The binder covered a surface of the Rugamonas polyketide cyclase/dehydrase and lipid transport protein where strands, loops and a helix form a largely nonpolar patch bordered by charged residues. All structures and binding effects described here were computed and would need to be confirmed by experiment.

Target sequence: MSKISVSIQLAASADRVWQMVGGFNGMPDWCRSIRNSTLHEGGRVRRLEASDGAIIVERLESFSEQERRYSYSIVASPLPVTNYQATVQVGPGEAGCLVEWSSTFYAAAEDEERIGAALRQIYQGGLDDLKRALGA

Starting 72-residue minibinder: DELEEAFKDLSYQELSAVMFLARLNPEEISSEFLRAIYRAIEANAEDWSPDEAEVVETTFDILQRIYEELNQ

Predicted complex (target, then binder):
């Protein structure tokens, strides 16, 4: 089982950051690689369109406003993984908050390193974009 | 043709992996590779969910665009 976790320390308050990153349908507002998101199945599924035209369809698995956390799985994705589950969480930080984007998944042994590297780049790029969107 | 036969029976997951890795090494994309993917889609798309089919087809379009840009 592969595990990826990326985090970023932000000076903004957890509440302000959660207002930006905590909406399941809100990725286009902060993540530059995602140009569109629409909700389906009563808000439980998001269909993302990446800036290069790729389509990613994901299902919301859990959501807690109190913990500032949500998790999701893949319905259909260009990413060649199975049992993918990811979590976005805003937690305490020293001068603001800490945002973590993490996942667990299986991939073919020969591909695991490259898939993990690609996911780490996606998560880091998205969290860097979030920081930029917040002006921090 | 040997590539076409190799790809024809790939699962959705295996075909996705082939295409994903091609995007990471775009200079290795060939017209033979693209034809093999196209044939695999033709042979198998009816067995996939609508979302899976859309993802594979749009990923294929991206690979075609990359190939055309590198070989213009």
């Amino acid at each position: 089982m592969s595990k990826i976790s990326v985090s970023i320390q932000l000076a903004a308050s957890a509440d302000r950051v959660w207002q930006m990153v905590g909406g399941f349908n809100g990725m286009p507002d902060w993540c530059r690689s995602i140009r569109n998101s629409t909700l389906h199945e009563g808000g439980r599924v998001r269909r993302l369109e990446a800036s290069d035209g790729a389509i990613i369809v994901e299902r919301l698995e859990s959501f807690s406003e109190q913990e500032r956390r949500y998790s999701y799985s893949i319905v259909a994705s260009p990413l060649p993984v199975t049992n993918y589950q990811a979590t976005v969480q805003v937690g305490p930080g020293e001068a603001g908050c800490l945002v973590e984007w993490s996942s667990t998944f299986y991939a073919a042994a020969e591909d695991e390193e490259r898939i993990g590297a690609a996911l780490r780049q996606i998560y880091q790029g998205g969290l860097d974009d979030l920081k930029r969107a917040l002006g921090a | 043709d040997e590539l076409e036969e190799a790809f024809k029976d790939l699962s959705y997951q295996e075909l996705s992996a082939v295409m994903f890795l091609a995007r990471l090494n775009p200079e290795e994309i060939s017209s033979e590779f693209l034809r093999a993917i196209y044939r695999a889609i033709e042979a198998n798309a009816e067995d996939w969910s609508p979302d899976e089919a859309e993802v594979v087809e749009t990923t294929f379009d991206i690979l075609q665009r990359i190939y055309e840009e590198l070989n213009q």

The binder met the target through its second and fourth helices. Each trial made substitutions in the working design, meaning the best binder up to that point.

## Trial 1: R23M and L24M

In binder helix 2, R23 formed a salt bridge with target D52, and L24 grazed target R114. Predicted binding after R23M and L24M was much weaker. M24 packed against R114, but M23 made no lasting contact. Loss of the salt bridge was a likely cause, although neither substitution was tested alone.

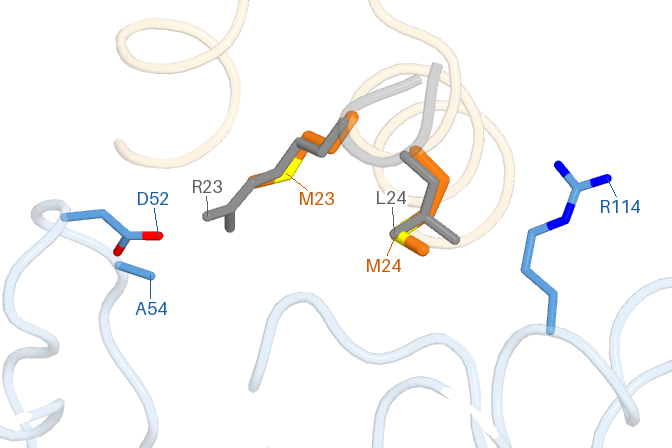
R23M and L24M near target D52, A54 and R114, with old side chains gray, new ones orange and target residues blue. Each close-up shows one of several predicted models, with close polar atoms joined by dashes; the text goes by what most predictions agree on, which may be fewer bonds.

## Trial 2: Y12W and E54I

Binder Y12, in helix 2, brushed target A76 and S77, while E54, in helix 4, paired with target R47 and touched I55. The Y12W/E54I form was predicted to grip the target less tightly. W12 rested on A76 and I54 on I55, which probably did not compensate for the lost salt bridge.

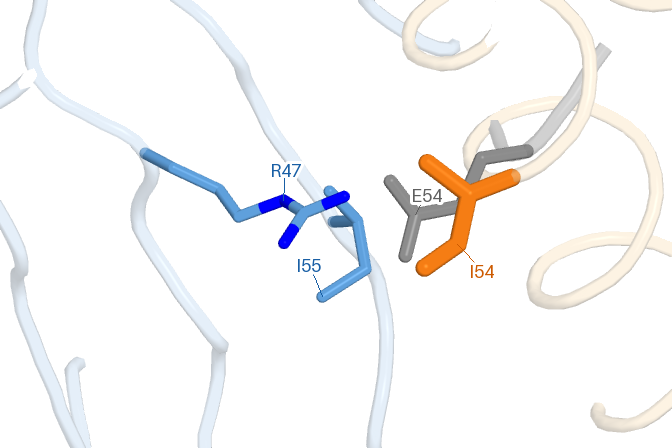
E54I beside target R47 and I55.

## Trial 3: T58F

T58, in binder helix 4, lay against target I55. Modelled binding after T58F was on par with that of the working design, which was retained. F58 also packed on I55, so the larger ring apparently added little.

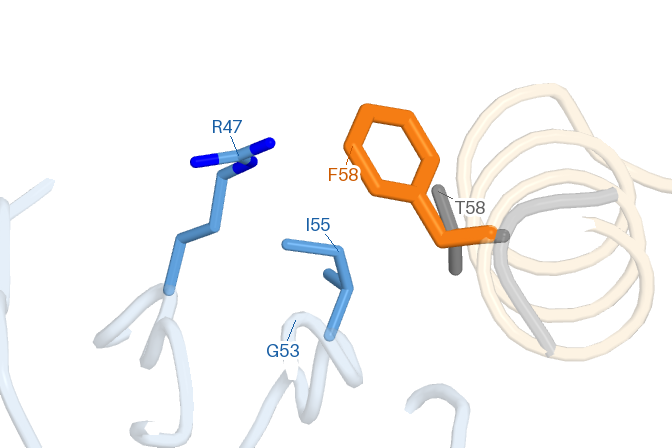
T58F with target R47, G53 and I55.

## Trial 4: E54Q and T59I

Binder E54 formed the salt bridge with target R47, and T59 only skimmed target P78. Computed binding after E54Q and T59I was much weaker. Q54 hydrogen-bonded to R47, and I59 packed on P78. A neutral amide may have been a poor replacement for the charge, though T59I could also have contributed.

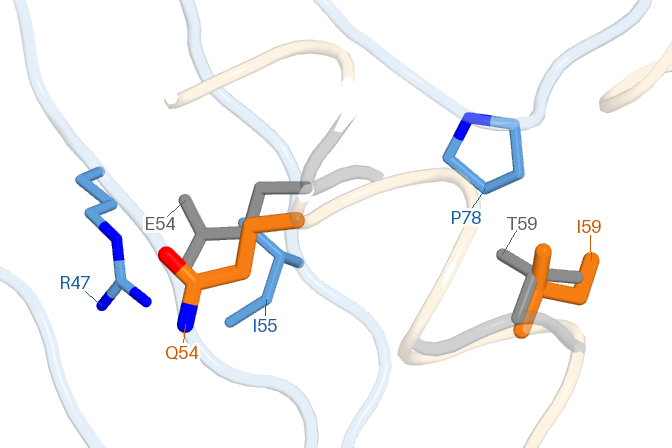
E54Q and T59I with target R47, I55 and P78.

## Trial 5: F20E and E52K

F20, in binder helix 2, sat among target L79, P80, I115 and A118, while binder E52 scarcely reached target A76. The F20E/E52K form was predicted to grip far less tightly. It could not be placed reliably on the target, leaving its contacts unknown. Burying a carboxylate among the nonpolar neighbors of F20 would plausibly be costly.

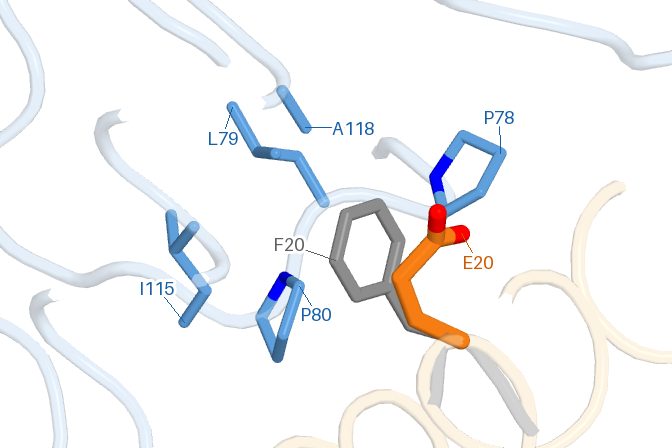
F20E, laid onto the working design's pose, with target P78, L79, P80, I115 and A118.

## Trial 6: Y12H and L24F

Binder Y12 lightly touched target A76 and S77, as L24 did target R114. Predicted binding after Y12H and L24F was far worse than that of the working design. H12 had no stable partner, and F24 packed on R114 while binder L21 lost that contact. These small shifts did not readily explain so large a decline.

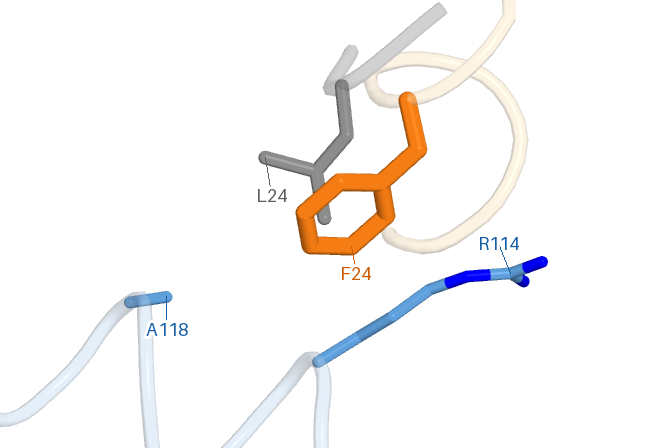
L24F near target R114 and A118.

## Trial 7: L24Q and T59D

Binder L24 and T59 made marginal contact with target R114 and P78, respectively. Modelled binding after L24Q and T59D was weaker. Q24 lay along R114, D59 still grazed P78, and binder I62 lost contact with target D52. Placing a charge beside the nonpolar proline may have been unfavorable.

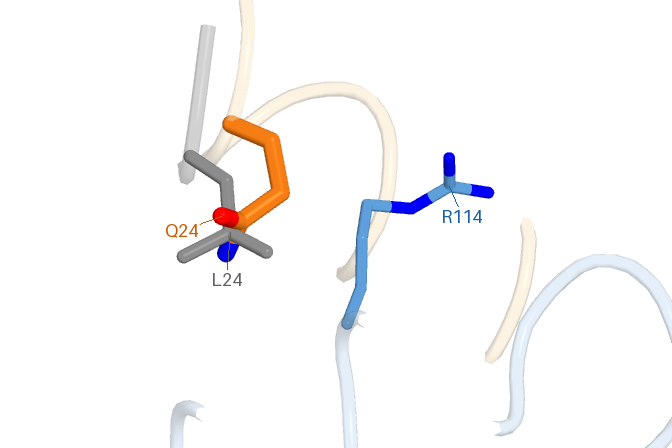
L24Q beside target R114.

## Trial 8: F20L and D51M

Binder F20 spanned target L79, P80, I115 and A118, while D51, in helix 4, touched target V57. The F20L/D51M form was expected to hold the target less tightly. M51 stayed on V57, but L20 kept only P80, suggesting that leucine was too small to bridge the target's loop and helix.

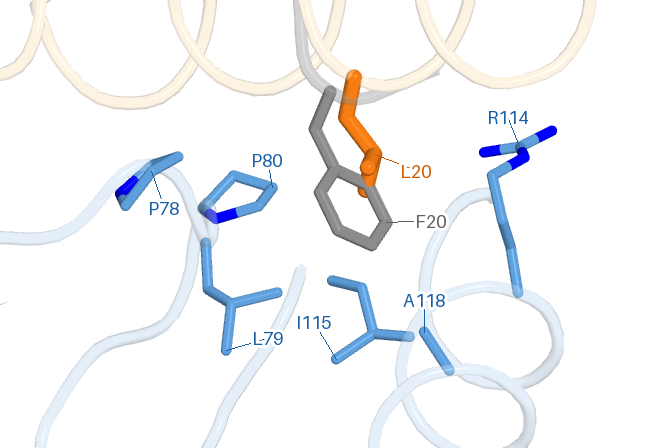
F20L with target P78, L79, P80, R114, I115 and A118.

## Trial 9: D51L and I62H

In binder helix 4, D51 rested on target V57, and I62 on target D52, G53 and A54. Computed binding after D51L and I62H was far worse than that of the working design. No dependable bound arrangement emerged, so a poor fit of the more polar histidine remained a conjecture.

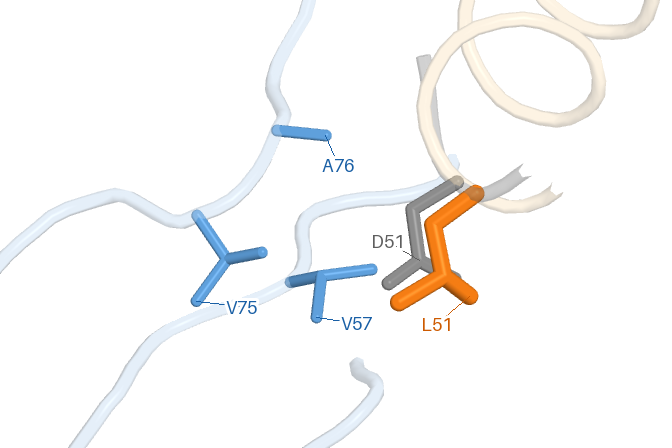
D51L near target V57, V75 and A76.

## Trial 10: L21F and R23Y

In binder helix 2, L21 packed against target R114, and R23 paired with target D52. Predicted binding after L21F and R23Y was about the same, and neither was kept. F21 reached target D111, R114 and I115, Y23 hydrogen-bonded to D52, and binder F20 lost I115. The added packing may have offset the losses.

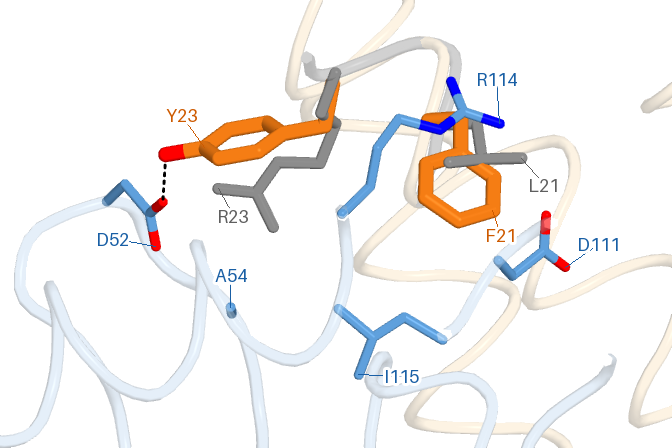
L21F and R23Y with target D52, A54, D111, R114 and I115.

## Trial 11: I62Y

Binder I62 lay across target D52, G53 and A54. The I62Y form was predicted to grip far less tightly. Y62 retained only D52. This single substitution suggested that a compact aliphatic side chain fitted the glycine and alanine surface better than a long phenolic one.

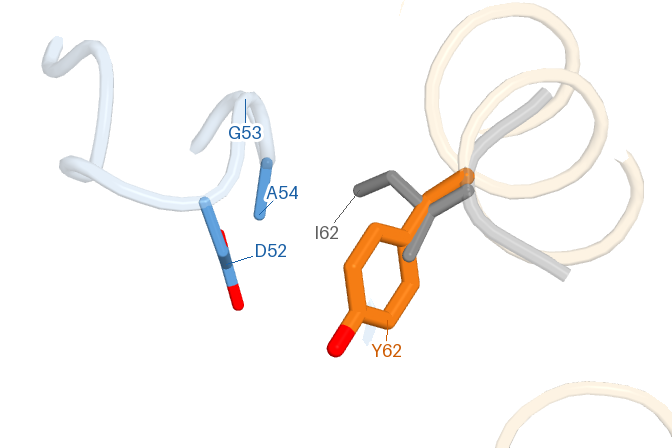
I62Y beside target D52, G53 and A54.

## Trial 12: L21R

Binder L21 leaned on target R114. Modelled binding after L21R was better than that of the working design, and the substitution was carried forward. R21 formed salt bridges with target E110 and D111, while binder F20 and L24 now packed on R114. The long, positive side chain probably helped by engaging acids that leucine could not pair with.

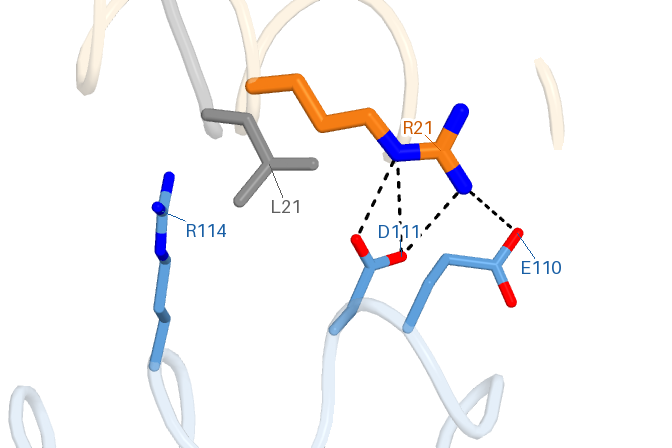
L21R with target E110, D111 and R114.

## Trial 13: E46G

E46, in binder helix 3, had no persistent contact with the target. Computed binding after E46G was essentially the same, and it was not adopted. G46 likewise had no partner, consistent with a position outside the interface.

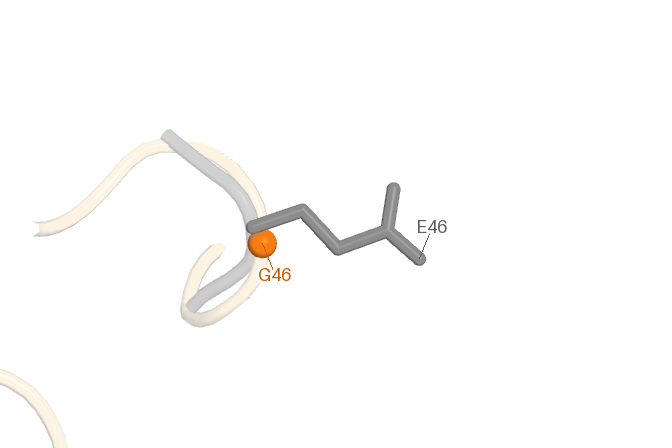
E46G, with no target residue close enough to be drawn.

## Trial 14: Q13L and D51W

Q13, in binder helix 2, hydrogen-bonded to the backbone of target V81 and touched T82, while binder D51 contacted target V57 and V75. The Q13L/D51W form was predicted to grip more tightly and became the working design. L13 packed along target P80, V81 and T82, and W51 spread over target H40, V45, R47, V57 and V75. Broader packing probably outweighed the lost hydrogen bond, although the substitutions' shares could not be separated.

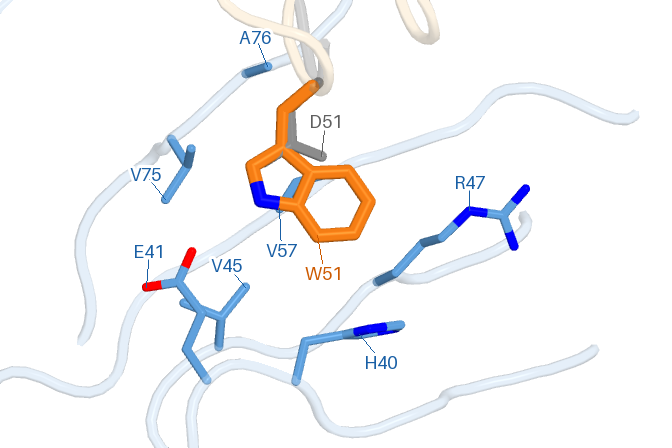
D51W with target H40, E41, V45, R47, V57, V75 and A76.

## Trial 15: T58S

Binder T58 still rested on target I55. Predicted binding after T58S matched that of the working design, which stayed unchanged. S58 kept the packing and hydrogen-bonded to the I55 backbone without evident benefit. Together with T58F, this suggested a position tolerant of different sizes.

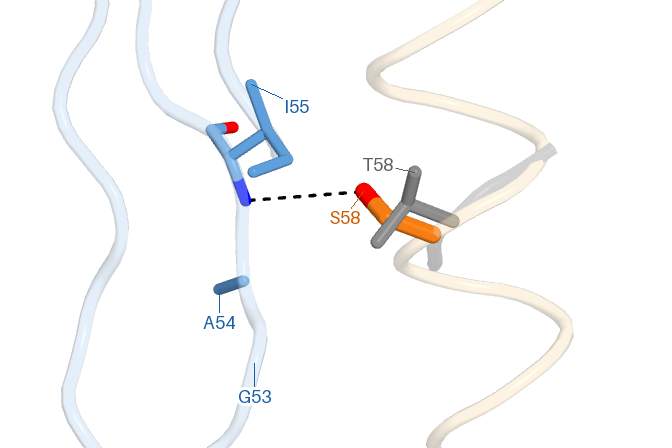
T58S beside target G53, A54 and I55.

## Trial 16: L13E and A17F

In binder helix 2, L13 covered target P80, V81 and T82, and A17 touched P80. Modelled binding after L13E and A17F was much weaker. E13 lost hold of the loop, F17 contacted target P80 and D111, and binder R21 came near the like-charged target R114. Lost packing, crowding and repulsion could all have contributed.

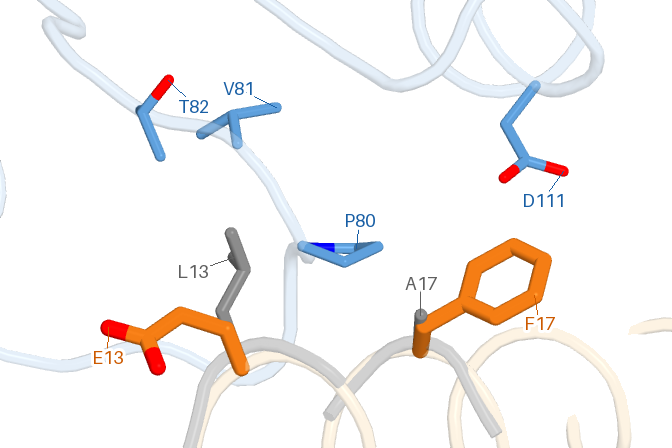
L13E and A17F with target P80, V81, T82 and D111.

## Trial 17: E52S and E54R

Binder E52 brushed target V75 and A76, and E54 paired with target R47. The E52S/E54R form was expected to grip less tightly. S52 remained peripheral, whereas R54 set a positive charge beside R47. Turning attraction into repulsion was the likely cause.

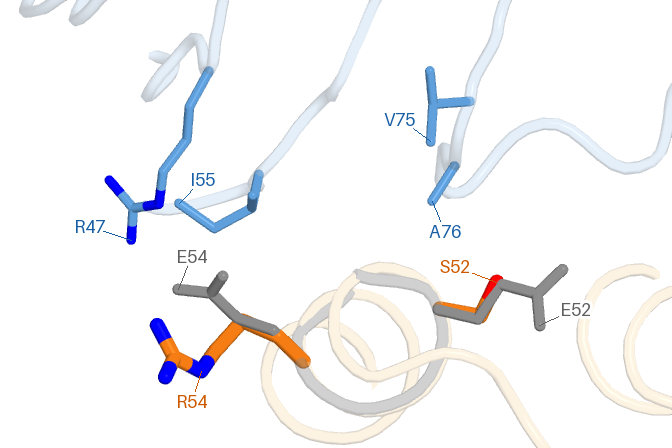
E52S and E54R with target R47, I55, V75 and A76.

## The final design and the target's preferences

The best design carried Q13L, L21R and D51W. It was predicted to bind far better than the starting design, through a confidently modelled interface.

Final sequence: DELEEAFKDLSYLELSAVMFRARLNPEEISSEFLRAIYRAIEANAEDWSPWEAEVVETTFDILQRIYEELNQ

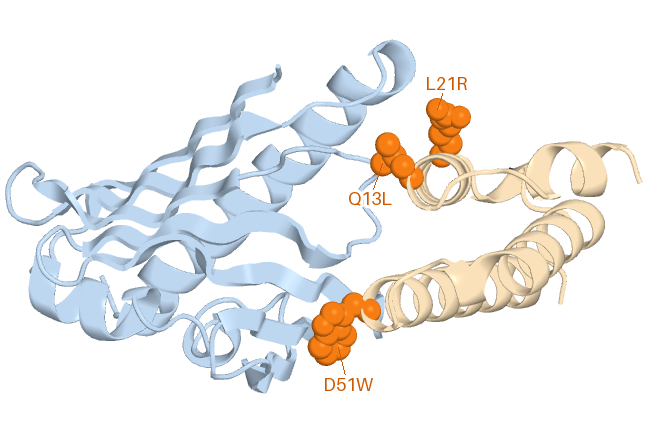
The final complex, with the target pale blue, the binder pale orange and side chains that differ from the start as orange spheres.

On binder helix 2, the predictions favored nonpolar L13 and small A17 against the loop around target P80, with aromatic F20 bridging that loop and the target's helix. On helix 4, they favored a broad ring, W51, over the target's strands, and aliphatic I62 against target G53 and A54. Binder V55, never varied, packed among target I55, A76, S77 and P78.

Around this core, the predictions favored complementary charges: binder R21 with target E110 and D111, binder E54 with target R47, and binder R23, or possibly another hydrogen-bond donor, with target D52. Binder positions 46 and 58 tolerated the substitutions tried.

The predictions disfavored tyrosine at binder position 62. On the less direct evidence of paired substitutions, they also argued against acids at 13 or 20, bulk at 17, a smaller side chain at 20, a nonpolar one at 23, and removal or reversal of the negative charge at 54.